# Mutating a minibinder against Drosophila C-type lectin 37Da

The starting design was an 87-residue minibinder with no dependable predicted position on its target, the lectin domain of C-type lectin 37Da from Drosophila melanogaster. All structures and binding effects here were computed, not measured.

Target sequence: INESYYVFGQTKVNWYVAYENCRRLQSELVTFETAEEFDAIAAFLNARGDRSEHWTSGNDLGKTGTHYWFSNAQLVTIKRWAPKQPDNAGGREHCIHLGYIYGYSTEFQLNDRPCHNHASSLFK

Starting design: NKSLNRKYHFIFDFPGDEEDGAKLAKVLRKKIKELKKKYEKELDSAKTYEELDKVVNKIFNEASEEGRKFLKKKGKEELFSPHKLVN

Predicted starting complex, target first:
Amino acid sequence: INESYYVFGQTKVNWYVAYENCRRLQSELVTFETAEEFDAIAAFLNARGDRSEHWTSGNDLGKTGTHYWFSNAQLVTIKRWAPKQPDNAGGREHCIHLGYIYGYSTEFQLNDRPCHNHASSLFK
Amino acid sequence: NKSLNRKYHFIFDFPGDEEDGAKLAKVLRKKIKELKKKYEKELDSAKTYEELDKVVNKIFNEASEEGRKFLKKKGKEELFSPHKLVN
Repeated sequence: INESYYVFGQTKVNWYVAYENCRRLQSELVTFETAEEFDAIAAFLNARGDRSEHWTSGNDLGKTGTHYWFSNAQLVTIKRWAPKQPDNAGGREHCIHLGYIYGYSTEFQLNDRPCHNHASSLFK
Repeated sequence: NKSLNRKYHFIFDFPGDEEDGAKLAKVLRKKIKELKKKYEKELDSAKTYEELDKVVNKIFNEASEEGRKFLKKKGKEELFSPHKLVN
């Protein structure tokens, strides 16, 4: 069978701390390898009513403009970015979270944000 | 059975602290691996999606119970909310 499992954290920290915490506890920040996987998680969060932003392992810290899931070293290929994202606004947005687009949507989407912003973690 | 190709998402929602959440994930990962081996013959012999779903439900329920037992030791079982999604 093909299965994935996820655990949601509540502590809001920057991306570096989120990644360190997951690794220290022998877990991984989430990856989304298929759009189907992303849609299932997004639908669950919508139904739950949780509007918190959640860090993923995705980032372009190693090479600006090329996003990898740090947890599995694979390219981020799914097309679930918020409109016009990732745009690396101001040259400082390198880390990927699940979040709502302010004023536009009630759906979770991928977005790049400054890695020092605080968000909850999503373990996998 | 190669004609039965369905994806299951086990969501183990635990809005507690990060350390207990990470330990829970580890417990569940180990238990699910064990259960897939326990029910291997039933998984291999399923000929319909109904038969496959029944076996996967057993795996999910037994894994969920293991997670609940782990959290009961910490007094946090009431925060645990397991869900199964099928695509």

Each step mutated the parent sequence, meaning the best design so far. Target residues are labelled as such, and all others belong to the binder.

## Step 1

Arg6→Glu, Phe14→His, Ala22→Ile and Leu52→Ile made no real difference to predicted complex formation. The mutations spanned the first strand and two helices, but neither version could be placed reliably, leaving no contacts to compare. The starting design remained the parent sequence.

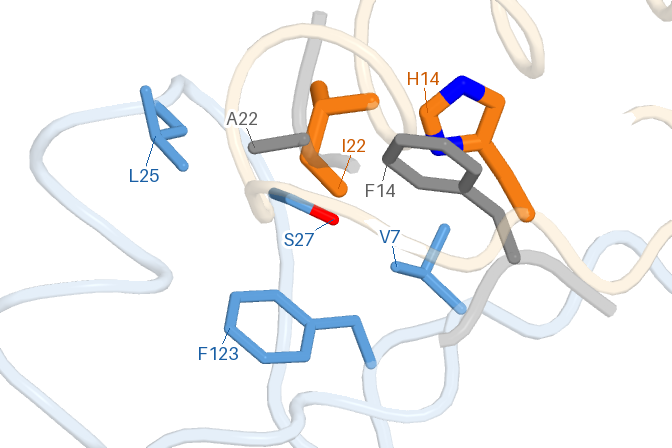
Ala22→Ile and Phe14→His with target Val7, Leu25, Ser27 and Phe123; old side chains are gray, new ones orange and target residues blue. Throughout, dashed lines are the polar contacts of just the one model drawn; only those that persist from model to model count as bonds in the text.

## Step 2

His9→Asn, Asp13→Ile, Leu52→Met and Leu85→Met amounted to a non-event for modelled binding. Contacts did emerge: Asn9 hydrogen-bonded to target Asn2, while Ile13 and Met85 both leaned on target Phe44. Even so, the mutations were not kept.

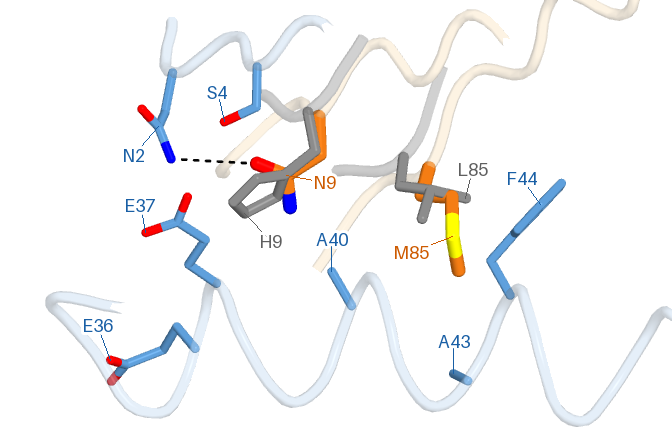
His9→Asn and Leu85→Met with target Asn2, Ser4, Ala40 and Phe44.

## Step 3

Phe12→Trp with Glu18→Asp was favorable for predicted binding, and both were carried forward. Where the parent sequence had no settled position, Trp12 in the first strand lay against target Tyr5 and Val7 and paired its backbone with target Tyr6 and Phe8. In the first helix, Asp18 met target Thr11 and Phe123 and hydrogen-bonded to target Ser121. Anchoring both strand and helix may have helped, though neither mutation was tested alone.

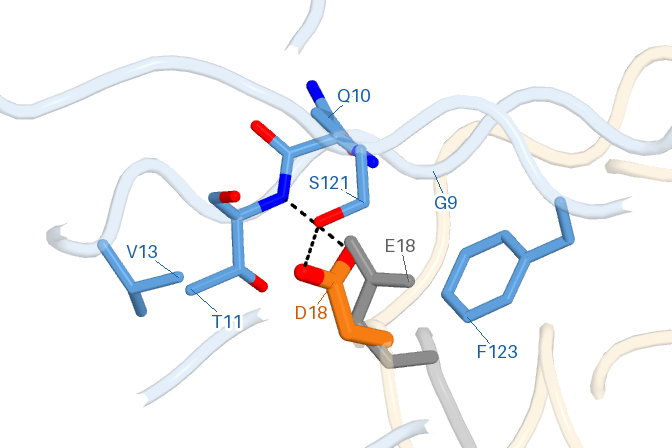
Glu18→Asp with target Thr11, Ser121 and Phe123.

## Step 4

With Ile11→Val and Glu19→Gln, computed binding held steady, and the parent sequence stayed. The smaller valine kept target Phe8 and Phe44 but no longer reached target Tyr6 and Ile41. Uncharged Gln19 gave up a salt bridge to target Arg24. The contacts did not explain why these losses cost so little.

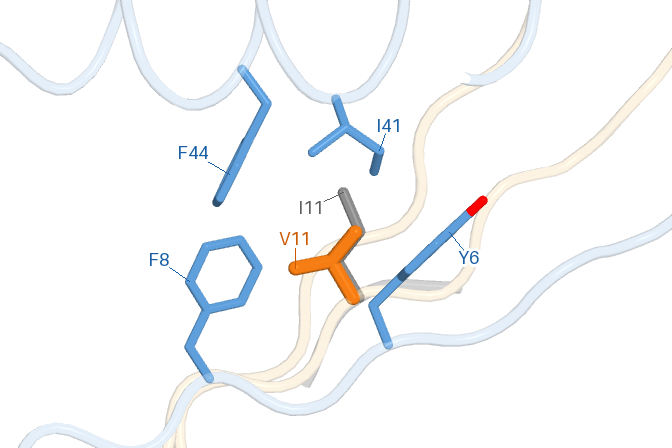
Ile11→Val with target Tyr6, Phe8, Ile41 and Phe44.

## Step 5

His9→Lys and Lys23→Glu had little consequence for predicted complex formation and were dropped. Like their predecessors, Lys9 rested on target Tyr6 and Ala40, and Glu23 on target Leu25. The helix and preceding loop gained hydrogen bonds without evident benefit.

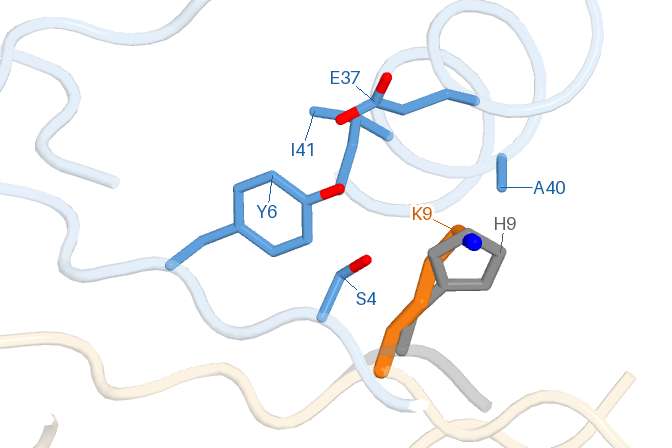
His9→Lys with target Tyr6, Glu37 and Ala40.

## Step 6

Lys7→His, Asp13→Glu, Pro15→Ala and Lys26→Arg amounted to a gain for modelled binding, and all entered the parent sequence. Lys7 had touched only target Asn2, whereas His7 also reached target Glu3 and hydrogen-bonded to target Ser4. The longer Glu13 preserved a salt bridge to target Arg48 and added packing against target Phe44. Ala15 loosened the loop's contact with target Gln10, and Arg26 moved a hydrogen bond from target Gln26 to the backbone of target Leu25. Broader contact along the strand plausibly contributed.

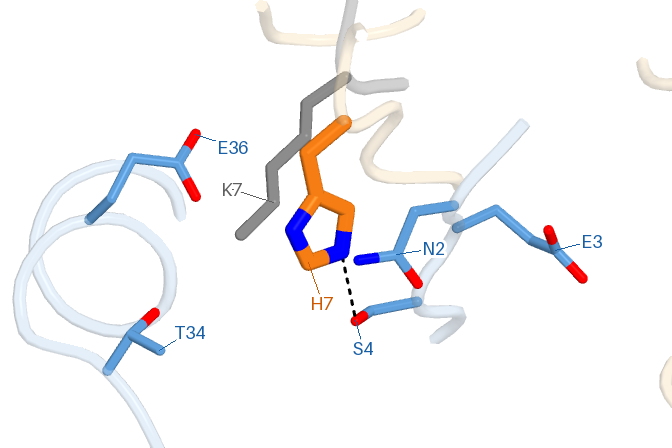
Lys7→His with target Asn2, Glu3 and Ser4.

## Step 7

Trp12→Leu with Lys23→Glu was favorable for predicted binding, and both were kept. Leu12 retained target Val7 and the backbone bond to target Tyr6, but lost target Tyr5 and Phe8. Glu23 made no lasting contact where lysine had met target Leu25. Asp18 shifted toward target Gly9 and Gln10, yet the contacts offered no clear reason for the gain.

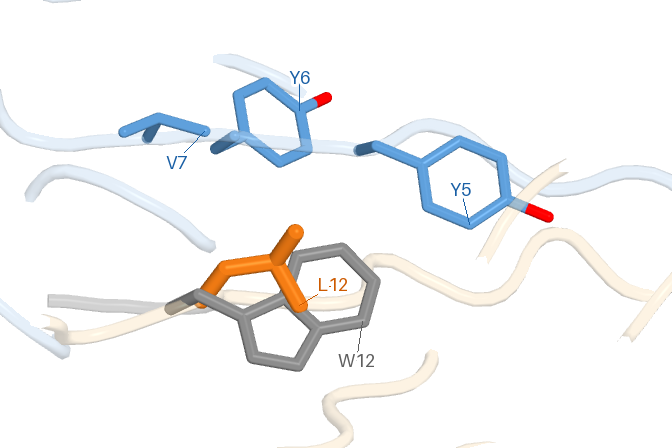
Trp12→Leu with target Tyr5, Tyr6 and Val7.

## Step 8

With His7→Asn, His9→Lys, Asp18→Pro and His83→Lys, computed binding deteriorated sharply, and the set was discarded. The binder no longer docked reliably. Asp18 had hydrogen-bonded to the backbone of target Gln10 and Thr11, which proline's side chain cannot do. That was one possible cause, alongside the removal of three interface histidines.

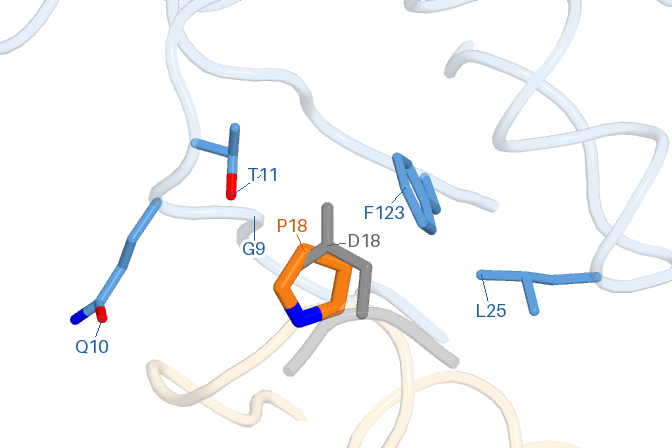
Asp18→Pro with target Gly9, Gln10, Thr11 and Phe123.

## Step 9

The consequence of Lys36→Asn and His83→Phe for predicted complex formation was a loss, so neither was kept. Phe83 in the second strand met target Phe44 as histidine had. The short, neutral Asn36, however, only grazed target Glu3, where lysine had formed a salt bridge. Losing that charge pair seemed the likelier cause.

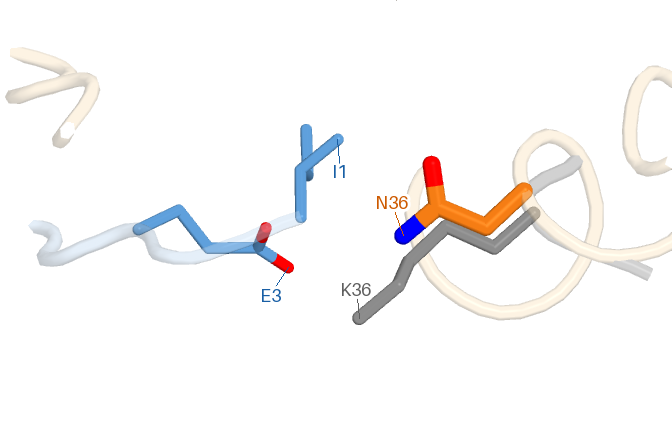
Lys36→Asn with target Ile1 and Glu3.

## Step 10

His9→Asn and Arg29→Val amounted to a large loss for modelled binding and were rejected. Asn9 kept target Tyr6 but lost the hydrogen bond to it, along with packing against target Glu37 and Ala40. Val29 still touched target Tyr5, although its branched side chain generally suits helices poorly. Either change could have mattered.

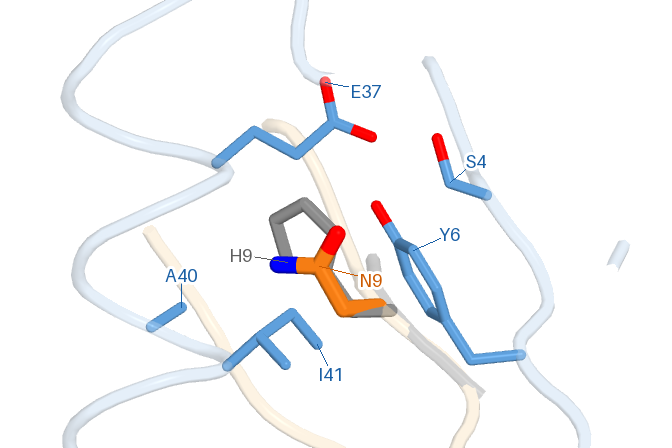
His9→Asn with target Tyr6, Glu37 and Ala40.

## Step 11

Phe10→Leu with Asp18→Leu was strongly unfavorable for predicted binding, and the parent sequence stood. No trustworthy placement remained. Phe10 had lain across target Glu3 and Tyr5 in the middle of the paired strand, while Asp18 had made polar contacts unavailable to leucine's side chain. Two anchors may have weakened at once.

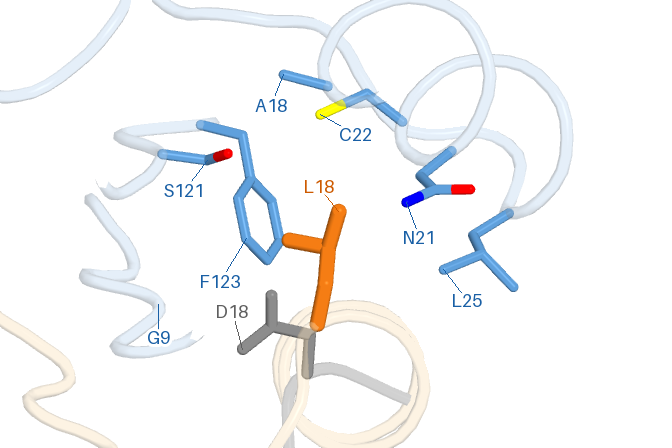
Asp18→Leu with target Gly9, Asn21, Ser121 and Phe123.

## Step 12

With Arg6→Met and Ala22→Arg, computed binding deteriorated, and both were dropped. Met6 preserved the backbone bond to target Asn2. Ala22 had sat against target Leu25 and Phe123, and arginine added target Asn21, Cys22 and Ser27. Fitting a bulky, charged group against this partly hydrophobic patch may have cost more than the added contacts returned.

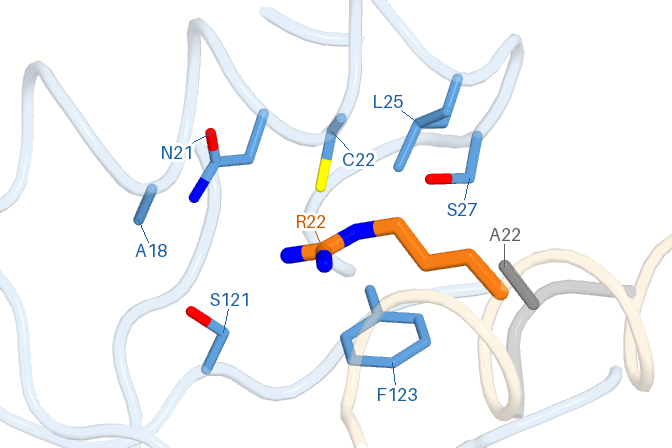
Ala22→Arg with target Asn21, Cys22, Leu25, Ser27 and Phe123.

## Step 13

Tyr8→Gln and Asp18→Ile brought a large loss in predicted complex formation and were discarded. Gln8 maintained the backbone pairing, but both it and Leu52 lost touch with target Ile1. Ile18 traded aspartate's hydrogen bonds for contact with target Leu25, suggesting that hydrophobic packing was a poor substitute there.

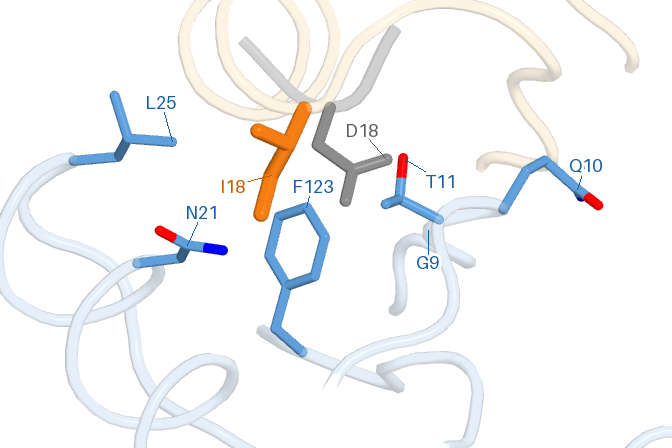
Asp18→Ile with target Gln10, Thr11, Leu25 and Phe123.

## Step 14

Glu13→His and Ala15→Leu came out as a loss for modelled binding and were not kept. His13 rested on target Phe44 but gave up the salt bridge to target Arg48, the most apparent cost. Leu15, though larger than alanine, still only brushed target Gln10.

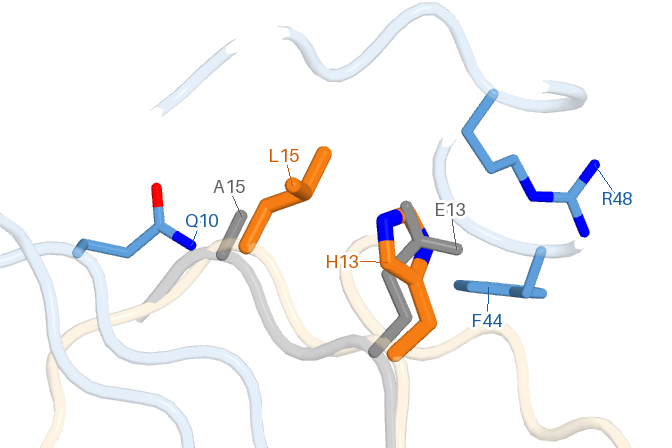
Glu13→His and Ala15→Leu with target Gln10, Phe44 and Arg48.

## Step 15

Arg6→Leu, Leu12→Val, Arg29→Val and Asn87→Tyr were strongly unfavorable for predicted binding, leaving the parent sequence unchanged. Both valines and the tyrosine broadened their packing. However, Leu6 lost the backbone bond to target Asn2, and His7 and Tyr8 lost their bonds to target Ser4. The start of the strand appeared to have come loose.

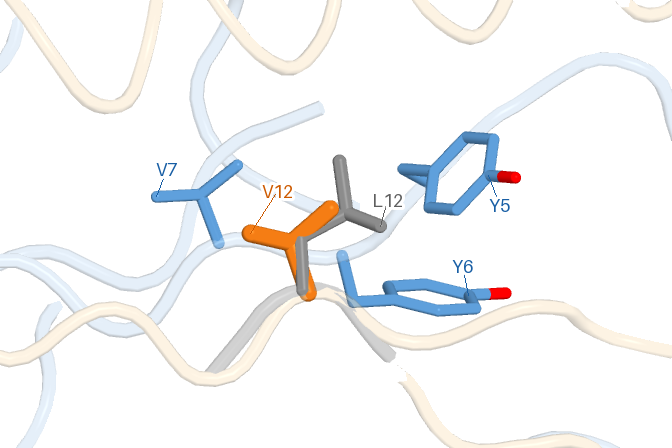
Leu12→Val with target Tyr5, Tyr6 and Val7.

## Step 16

With Arg26→Lys and His83→Lys, computed binding deteriorated, and neither was retained. Lys26 bonded to target Gln26 instead of the backbone of target Leu25. Lys83 still met target Phe44, but without a ring to lay against it. Either difference might have mattered, as might the lost contact between Ile11 and target Ile41.

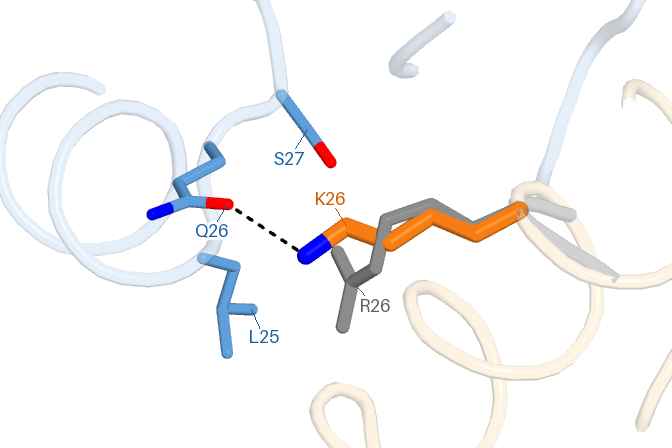
Arg26→Lys with target Leu25, Gln26 and Ser27.

## Step 17

The consequence of Leu12→Trp and Asp17→Pro for predicted complex formation was a gain, and both joined the parent sequence. The large indole recovered target Tyr5, and Trp12 and Phe14 regained backbone bonds to target Phe8. Pro17 only skimmed target Thr11, where aspartate had made no lasting contact, but it may have stiffened the loop. Since tryptophan's removal had accompanied a gain in step 7, it could not take sole credit.

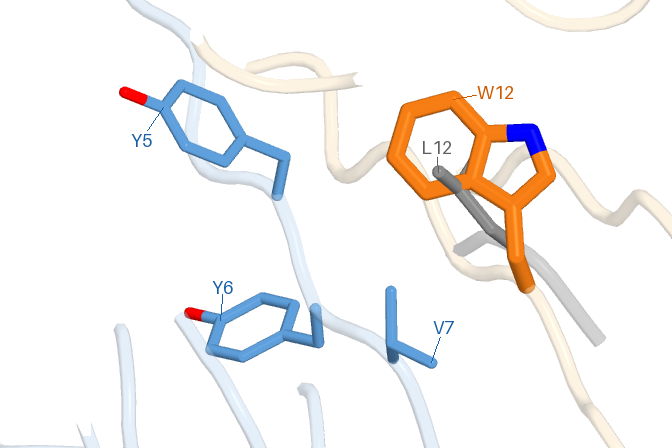
Leu12→Trp with target Tyr5, Tyr6 and Val7.

## Step 18

Arg6→Tyr, Phe10→Met, Arg26→Tyr and Arg29→Leu amounted to a loss for modelled binding and were dropped. Position 6 stayed peripheral, while Met10 kept its backbone pairing but lost target Glu3. Replacing the helix arginines removed hydrogen bonds to the backbone of target Leu25, Gln26 and Lys124, which probably loosened the helix's hold.

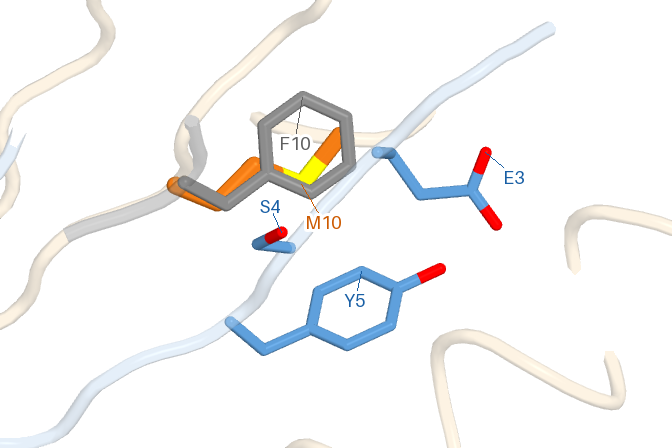
Phe10→Met with target Glu3, Ser4 and Tyr5.

## Step 19

His9→Ser, Ala15→Gln, Asp18→Glu and Ile32→Tyr were strongly unfavorable for predicted binding and were rejected. Gln15 and Tyr32 kept the existing partners. The small Ser9 lost target Tyr6 and the hydrogen bond to target Glu36, while Glu18 kept the bond to target Ser121 but lost that to target Asn21. Side-chain size may have mattered at both sites.

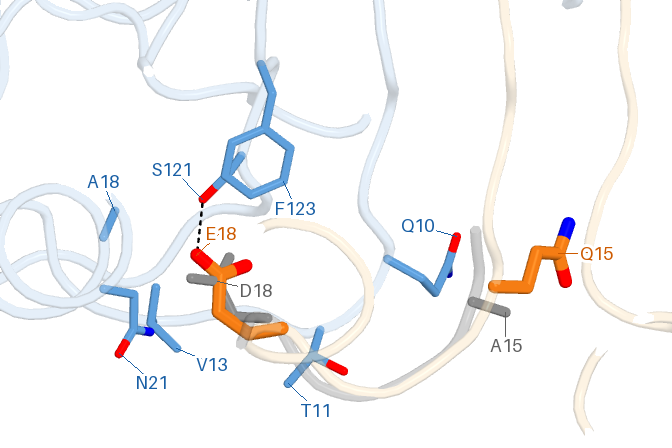
Asp18→Glu and Ala15→Gln with target Gln10, Val13, Asn21 and Ser121.

## The final design

The best design came from step 17 and was predicted to bind far better than the start. It carried Lys7→His, Phe12→Trp, Asp13→Glu, Pro15→Ala, Asp17→Pro, Glu18→Asp, Lys23→Glu and Lys26→Arg, and its interface was modelled with confidence.

Final sequence: NKSLNRHYHFIWEFAGPDEDGAELARVLRKKIKELKKKYEKELDSAKTYEELDKVVNKIFNEASEEGRKFLKKKGKEELFSPHKLVN

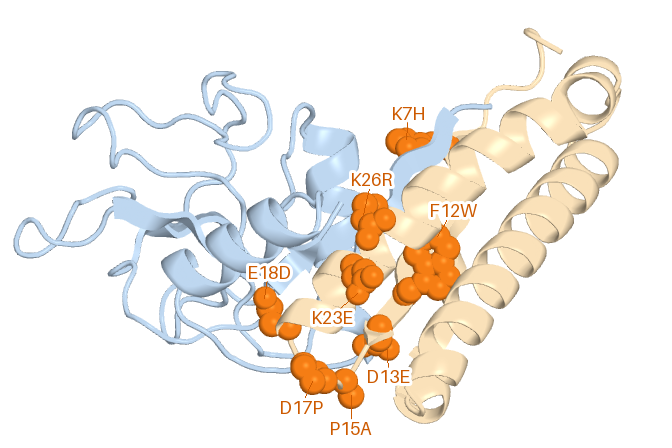
The whole final complex, with the target pale blue, the binder pale orange and side chains that differ from the start as orange spheres.

## What this target wants from a binder

The predictions favored a strand paired along the target's first residues through the backbones of Tyr8, Phe10, Trp12 and Phe14. Aromatic side chains at 10 and 12 covered target Tyr5, although leucine also served at 12. Ile11, His83 and Leu85 gathered around target Phe44, and histidines at 7 and 9 combined packing with hydrogen bonds to target Glu36.

On the first helix, they favored a short carboxylate at 18, a small residue at 22 against target Leu25 and Phe123, and arginines at 26 and 29 to reach the target's backbone. Complementary charges also appeared useful: lysine at 36 for target Glu3, and an acid at 13, though its bridge to target Arg48 was not among the final contacts.

Above all, the predictions argued against replacing Asp18, since every step that did so fared much worse, albeit always alongside other mutations. They also discouraged arginine at 22, valine or leucine at 29, and extra packing gained at the expense of strand pairing.